Researcher: The site on this DUF4258 domain-containing protein from Alphaproteobacteria mixes hydrophobic strand residues with charged side chains and polar backbone. How does a nanobody cover the greasy parts while satisfying the polar ones?

Target: MAFSMTRHARERTTARNIPPMIVEMIVEYGDSRECGAGARSYVLTGNSMRAIRKVAGKEIAKVIEPYRTQKAYVIENAGRIITAAFAYTH

Starting nanobody: EVQLVESGGGLVQPGGSLRLSCAASGGTSSFGFWGWFRQAPGKEREFVAAINSGDGDTAYADSVKGRFTISADNSKNTAYLQMNSLKPEDTAVYYCAKMRDVWELDWGQGTLVTVSS

The two are predicted to dock like this:
């Protein structure tokens, strides 16, 4: 299994608190839904973590799990990452 | 439930400036995403700018980079779009978006910006 960072993800995430590899994992394995005007939101779920463990292995899944529990999310529009951030709920 | 009210649109000459505002009311969001989108006549709605008010990160469409600046004021639950060096190509209805839920954005009604001599 090989992961590669997309050009859009790299360009969008170099000034963010979320590493580009993690953004790519959220986009590739996250659950997603269209949220209007062609924008799509992505977030890691339990199903996401099962898929990551199966494809990339247990050690990679351990690195990524904190981003699921902290509700890291990505919004994409037309192939461009327009935000990648942690939810600040409460 | 959350209401977004855009203001600040109008008619302006090329090279001019406008500042759009988007005030949110009727609820609070736990997410910091604000976005501005626009739709020119006969075209699809397109992304213009976004800010995450939690960490200040911004993103801009290439066509507006260097000319437009998005900002947010958490105390007023308001986002702004400062538009400088306006061109006829910027003519559009501008829509504000705010994340209500990880899966949903709320949208404003739109404010018309016309750039014409």
């Amino acid at each position: 299994m090989a992961f590669s960072m997309t050009r859009h993800a790299r360009e969008r995430t170099t000034a963010r608190n979320i590493p580009p590899m993690i953004v790519e994992m959220i986009v590739e394995y996250g659950d997603s839904r269209e949220c209007g005007a062609g924008a799509r939101s992505y977030v890691l779920t339990g199903n996401s973590m099962r898929a990551i463990r199966k494809v990339a292995g247990k050690e990679i899944a351990k690195v990524i799990e904190p981003y699921r529990t902290q509700k890291a999310y990505v919004i994409e529009n037309a192939g461009r990452i327009i935000t990648a951030a942690f939810a600040y709920t409460h | 439930e959350v209401q977004l009210v855009e203001s600040g649109g109008g008619l302006v000459q090329p090279g001019g400036s406008l500042r759009l505002s988007c005030a949110a009311s009727g609820g609070t969001s736990s997410f910091g995403f604000w976005g501005w989108f626009r739709q020119a006549p006969g075209k699809e709605r397109e992304f213009v700018a976004a800010i995450n008010s939690g960490d200040g990160d911004t993103a801009y469409a290439d066509s507006v980079k260097g000319r437009f600046t998005i900002s947010a004021d958490n105390s007023k639950n308001t986002a702004y779009l400062q538009m400088n060096s306006l061109k006829p190509e910027d003519t559009a209805v501008y829509y504000c978006a705010k994340m209500r839920d990880v899966w949903e954005l709320d949208w404003g009604q739109g404010t018309l910006v016309t750039v014409s001599s």

Modeller: Every structure and binding outcome here is computed, and none is measured. Numbering runs sequentially along each chain, without an antibody scheme. Each variant is built on and compared with the best design so far, the incumbent.

Researcher: Take S29F, in the binder's CDR1. The serine only grazes target Y88.

Modeller: Predicted binding is about the same, so the start remains the incumbent. F29 finds no steady partner on the target.

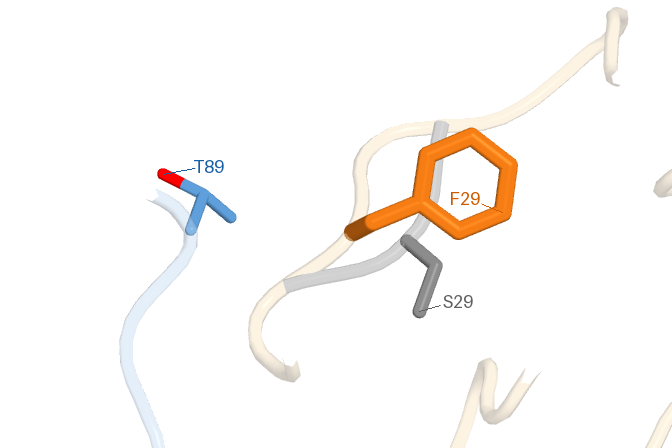
S29F near target T89, with the old side chain gray, the new one orange and the target blue. The close-ups each come from a single predicted structure, whose polar contacts are dashed; only those that persist from model to model count as bonds in the text.

Researcher: And F31L? This CDR1 ring rests against target Y73 and A87.

Modeller: It is expected to neither help nor hurt, and is dropped. Leucine reaches both residues, suggesting that an aliphatic side chain can cover this patch too.

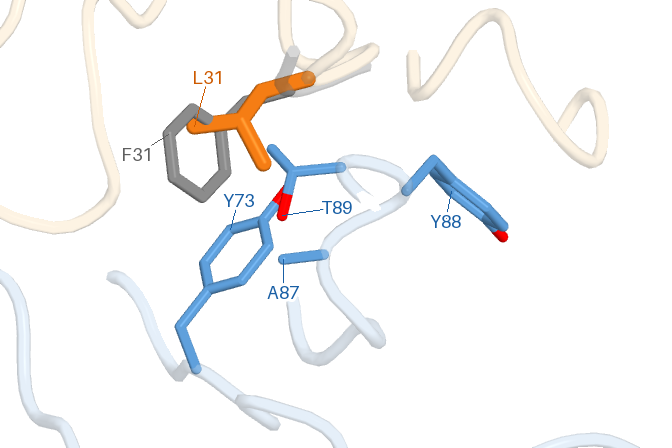
F31L with target Y73, A87, Y88 and T89.

Researcher: What about F33M/D55L? Binder F33 lies on target I75, I82 and T83, while D55, in CDR2, brushes target N17.

Modeller: The pair is expected to reduce affinity greatly and is discarded. No reliable binding mode emerges. Flexible methionine may cover the isoleucines less well than a ring, but either replacement could be responsible.

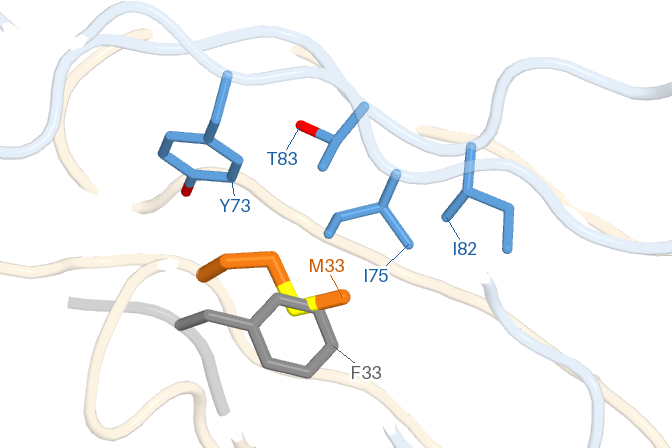
F33M with target Y73, I75, I82 and T83.

Researcher: Consider F31Y/F33L, changing the rings on the target's Y73/A87 patch and its I75/I82/T83 patch.

Modeller: Predicted binding is weaker, and the incumbent stays. The placement is again uncertain. Losing F33 is common to both pairs, which casts suspicion on it without isolating it.

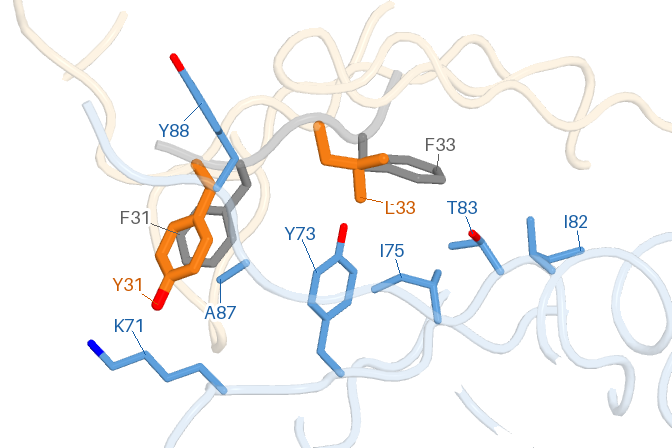
F31Y/F33L with target residues including Y73, I75, I82 and A87.

Researcher: In CDR3, L105 touches target C35. What does L105I do?

Modeller: Expected affinity holds level, so leucine stays. Its isomer offers similar bulk and also touches C35. Binder W107 gains a hydrogen bond to the C35 backbone, without evident benefit.

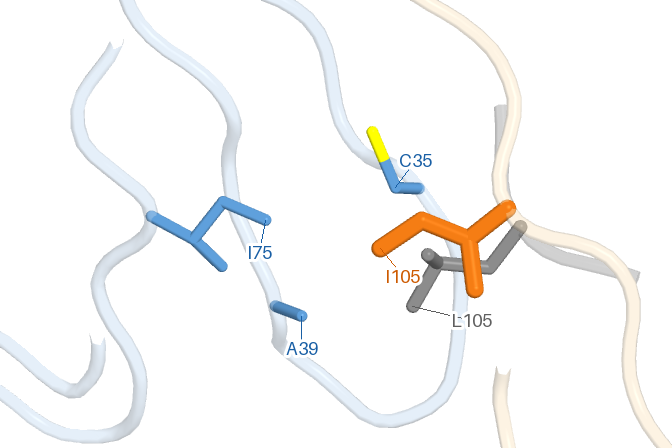
L105I with target C35, A39 and I75.

Researcher: Then S30A/A59T? Binder S30 makes a backbone-to-backbone hydrogen bond with target Y88, and A59, in CDR2, sits against target I82.

Modeller: Predicted binding hardly moves, and neither is kept. The Y88 bond survives, as it needs no side chain. T59 still touches I82 and bonds to its backbone, and the W107 bond appears again, yet these extra bonds bring no net gain.

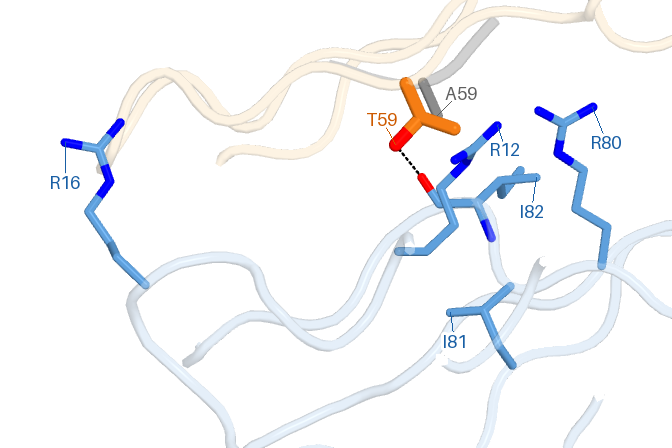
A59T with target R12, R16, R80, I81 and I82.

Researcher: How about D55N/D57L? These CDR2 aspartates only skim target N17 and A15, respectively.

Modeller: Together they are expected to enhance affinity, making this variant the incumbent. N55 hydrogen-bonds to the backbone of target A84, and L57 leans on T83. Binder N52 adds a bond to T83, and W103 reaches target S41. Neutral side chains probably settle against this strand more easily than carboxylates, which are costly to strip of water.

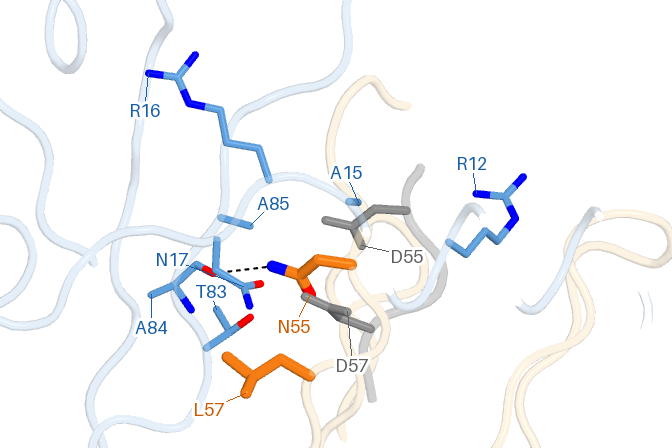
D55N/D57L with target residues including N17, T83 and A84.

Researcher: Suppose N55D restores the aspartate where asparagine bonds to the A84 backbone, with L57 retained.

Modeller: Predicted binding is much weaker, so N55 stays. D55 bonds to target N17 instead. Although W107 bonds to C35, binder N52 and L57 lose T83, and W103 loses S41. Asparagine can donate a hydrogen bond and aspartate ordinarily cannot, which may be what anchors the loop. L57 alone evidently does not deliver the gain.

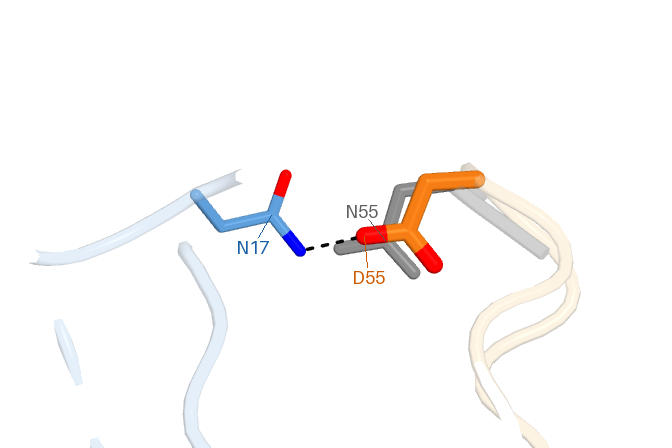
N55D with target N17, the old binder overlaid on the new pose.

Researcher: What does F31I do to the ring's patch on target Y73 and A87?

Modeller: No real change in affinity is expected, and the incumbent stands. Like leucine, isoleucine keeps both contacts. Elsewhere, the backbone of binder Y60 bonds to target R80, while L57 slips off T83.

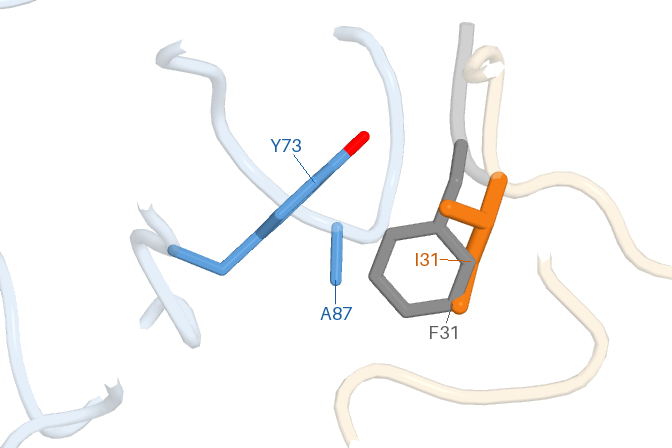
F31I with target Y73 and A87.

Researcher: And N52S? That CDR2 asparagine hydrogen-bonds to target Y73 and T83.

Modeller: This is expected to hurt badly, and is rejected. The complex has no dependable pose. Serine is probably too short to bridge the two hydroxyls as the amide does.

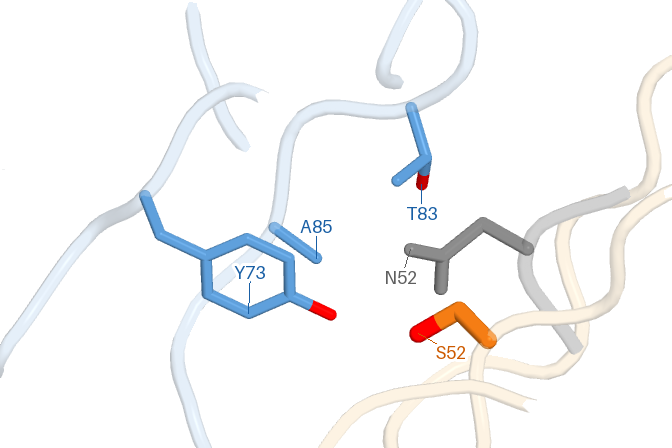
N52S with target Y73, T83 and A85.

Researcher: What of N55Y, swapping the amide bonded to target A84 for a phenol?

Modeller: Predicted binding is far weaker, so asparagine remains. No convincing arrangement emerges. Tyrosine can donate a hydrogen bond, but presumably its bulk and reach are unsuited to this backbone contact.

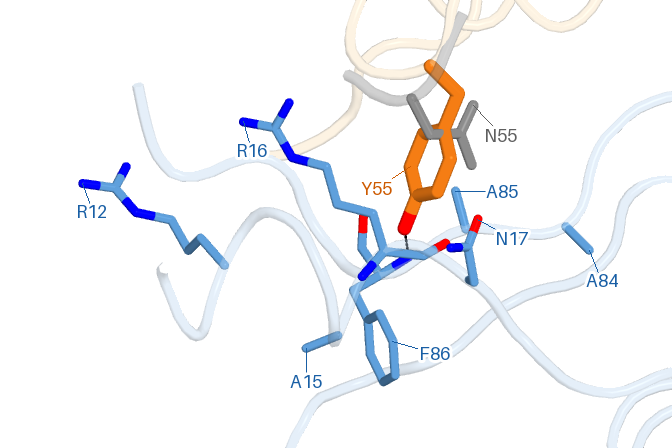
N55Y with target residues including R16, N17 and A84.

Researcher: Take G56E, at a CDR2 glycine with no lasting target contact.

Modeller: Expected affinity is essentially unchanged, and glycine stays. The glutamate has no steady partner either, so its charge probably remains in water. The backbone of binder S29 picks up a bond to target H90.

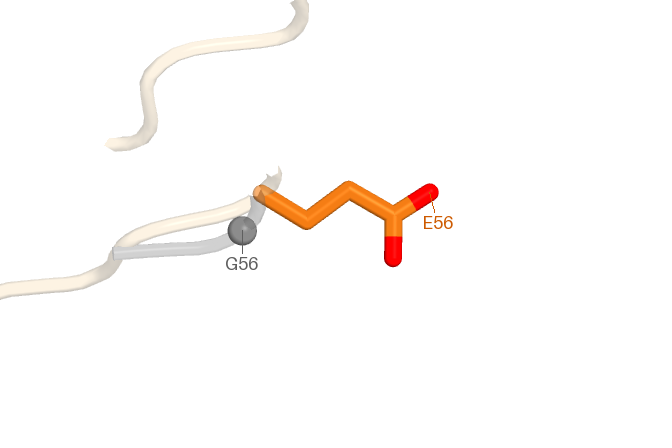
G56E, with no target residue close enough to draw.

Researcher: How does L105F fare, where the leucine touches target C35?

Modeller: It is expected to help, and joins the incumbent. F105 spreads over target C35, G36, A39 and I75, and its backbone bonds to that of C35, though binder M99 loses Y73. The broad ring seems to fill a shallow hydrophobic surface that leucine and isoleucine only partly cover.

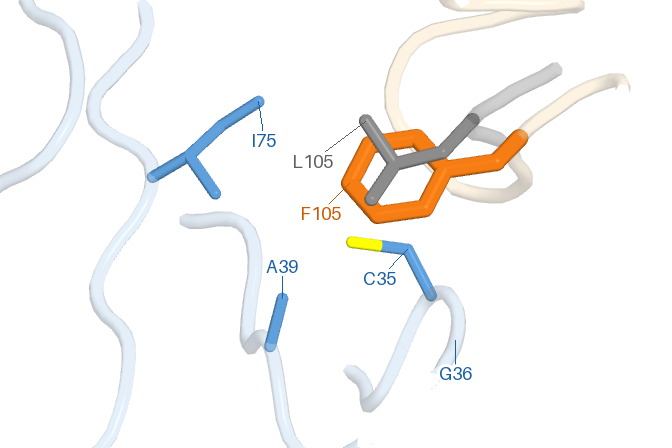
L105F with target C35, G36, A39 and I75.

Researcher: And L57D? The binder's leucine now lies against target T83 and A84.

Modeller: That is expected to reduce affinity, so L57 is retained. Aspartate makes no steady contact, and N55 loses its bond to A84. With the earlier reversal at 55, this suggests that the two positions support each other.

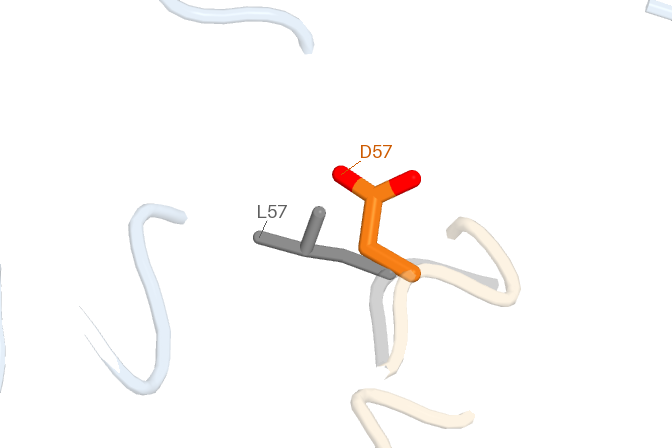
L57D, the old binder overlaid on the new pose, with no target residue close enough to draw.

Researcher: What about F31Y by itself, adding a hydroxyl to the ring on target Y73 and A87?

Modeller: Predicted binding is stronger, and Y31 is carried forward. It touches the same pair, while binder M99 regains Y73 and S30 stops packing against Y88. The contacts do not clearly explain the gain. The result points further toward F33L as the liability in the earlier pair, although the background has changed.

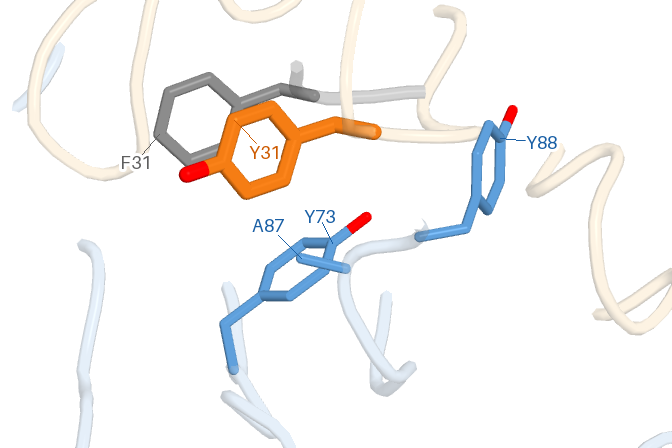
F31Y with target Y73, A87 and Y88.

Researcher: Consider G54R, at a CDR2 glycine that just grazes target A15.

Modeller: It is expected to hurt, and is left out. Arginine only brushes target F86, A87, Y88 and T89. Binder S30 loses its backbone bond to Y88, and F105 loses G36. The long side chain may displace the loops while making little contact in return.

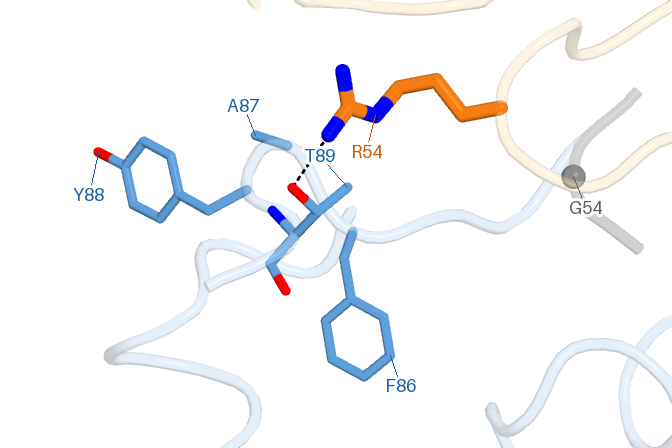
G54R with target F86, A87, Y88 and T89.

Researcher: In CDR3, M99 rests on target Y73 and I75. What does M99L do?

Modeller: The replacement is expected to enhance affinity and enters the incumbent. Leucine keeps both partners. In CDR2, the G54 backbone gains a bond to target Y88, and N55 settles against R16. A less flexible, branched side chain may seat the binder better.

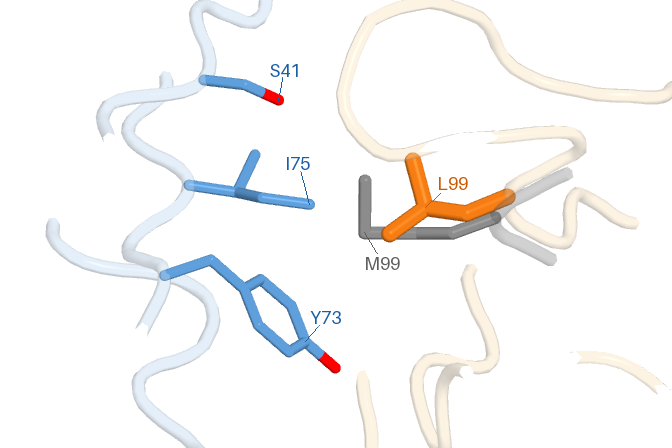
M99L with target S41, Y73 and I75.

Researcher: And Y31F/L57M? Binder Y31 covers target Y73 and A87, and L57 covers T83 and A84.

Modeller: Predicted binding is comparable, so the incumbent is kept. F31 holds the same partners, and M57 extends to target A15 and I81 as well. N55 gains a bond to N17, while G54 loses its bond to Y88. The two replacements could be neutral or could offset each other.

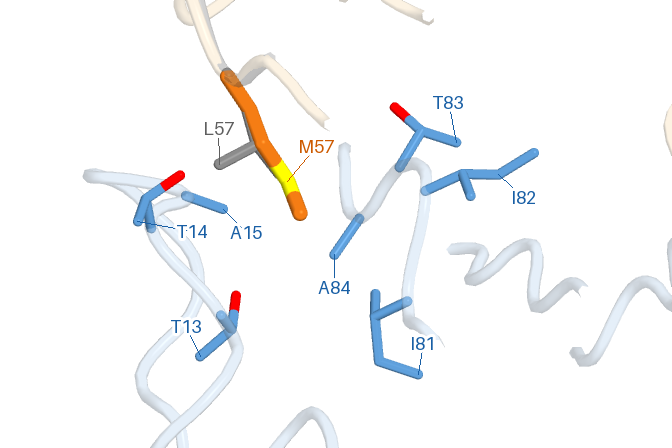
L57M with target residues including A15, I81, T83 and A84.

Researcher: Which design is best overall?

Modeller: It carries F31Y/D55N/D57L/M99L/L105F. Its predicted binding is far stronger than the start's, with a confidently modelled interface.

Final nanobody: EVQLVESGGGLVQPGGSLRLSCAASGGTSSYGFWGWFRQAPGKEREFVAAINSGNGLTAYADSVKGRFTISADNSKNTAYLQMNSLKPEDTAVYYCAKLRDVWEFDWGQGTLVTVSS

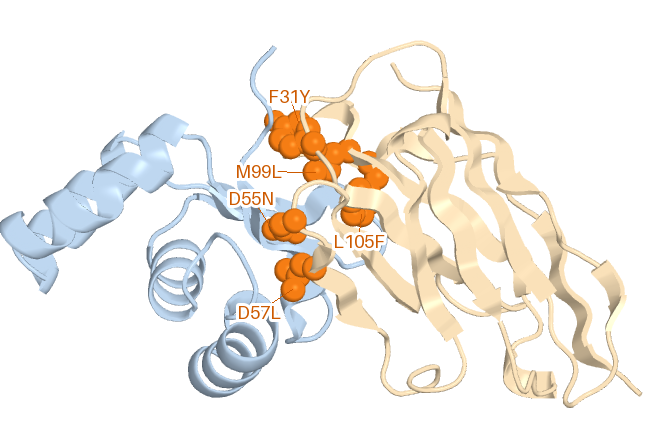
The final complex, with the target pale blue, the binder pale orange and side chains differing from the start as orange spheres.

Researcher: What does this target want from a binder?

Modeller: The predictions favor hydrophobic cover across its strands: F33 on target I75, I82 and T83, L99 on Y73 and I75, and F105 on the surface around C35. Position 31 accepts several hydrophobic residues, with tyrosine preferred in the single comparison against phenylalanine. In CDR2 they favor neutral amides, N52 bridging target Y73 and T83 and N55 meeting the A84 backbone, beside a nonpolar residue at 57.

Binder V102 and W103 on target V43, framework F47 on I82, and the salt bridge from D62 to target R80 also contribute contacts, but are never varied. The predictions argue against aspartate at 55 or 57, serine at 52, tyrosine at 55, arginine at 54 and, less certainly, giving up the ring at 33.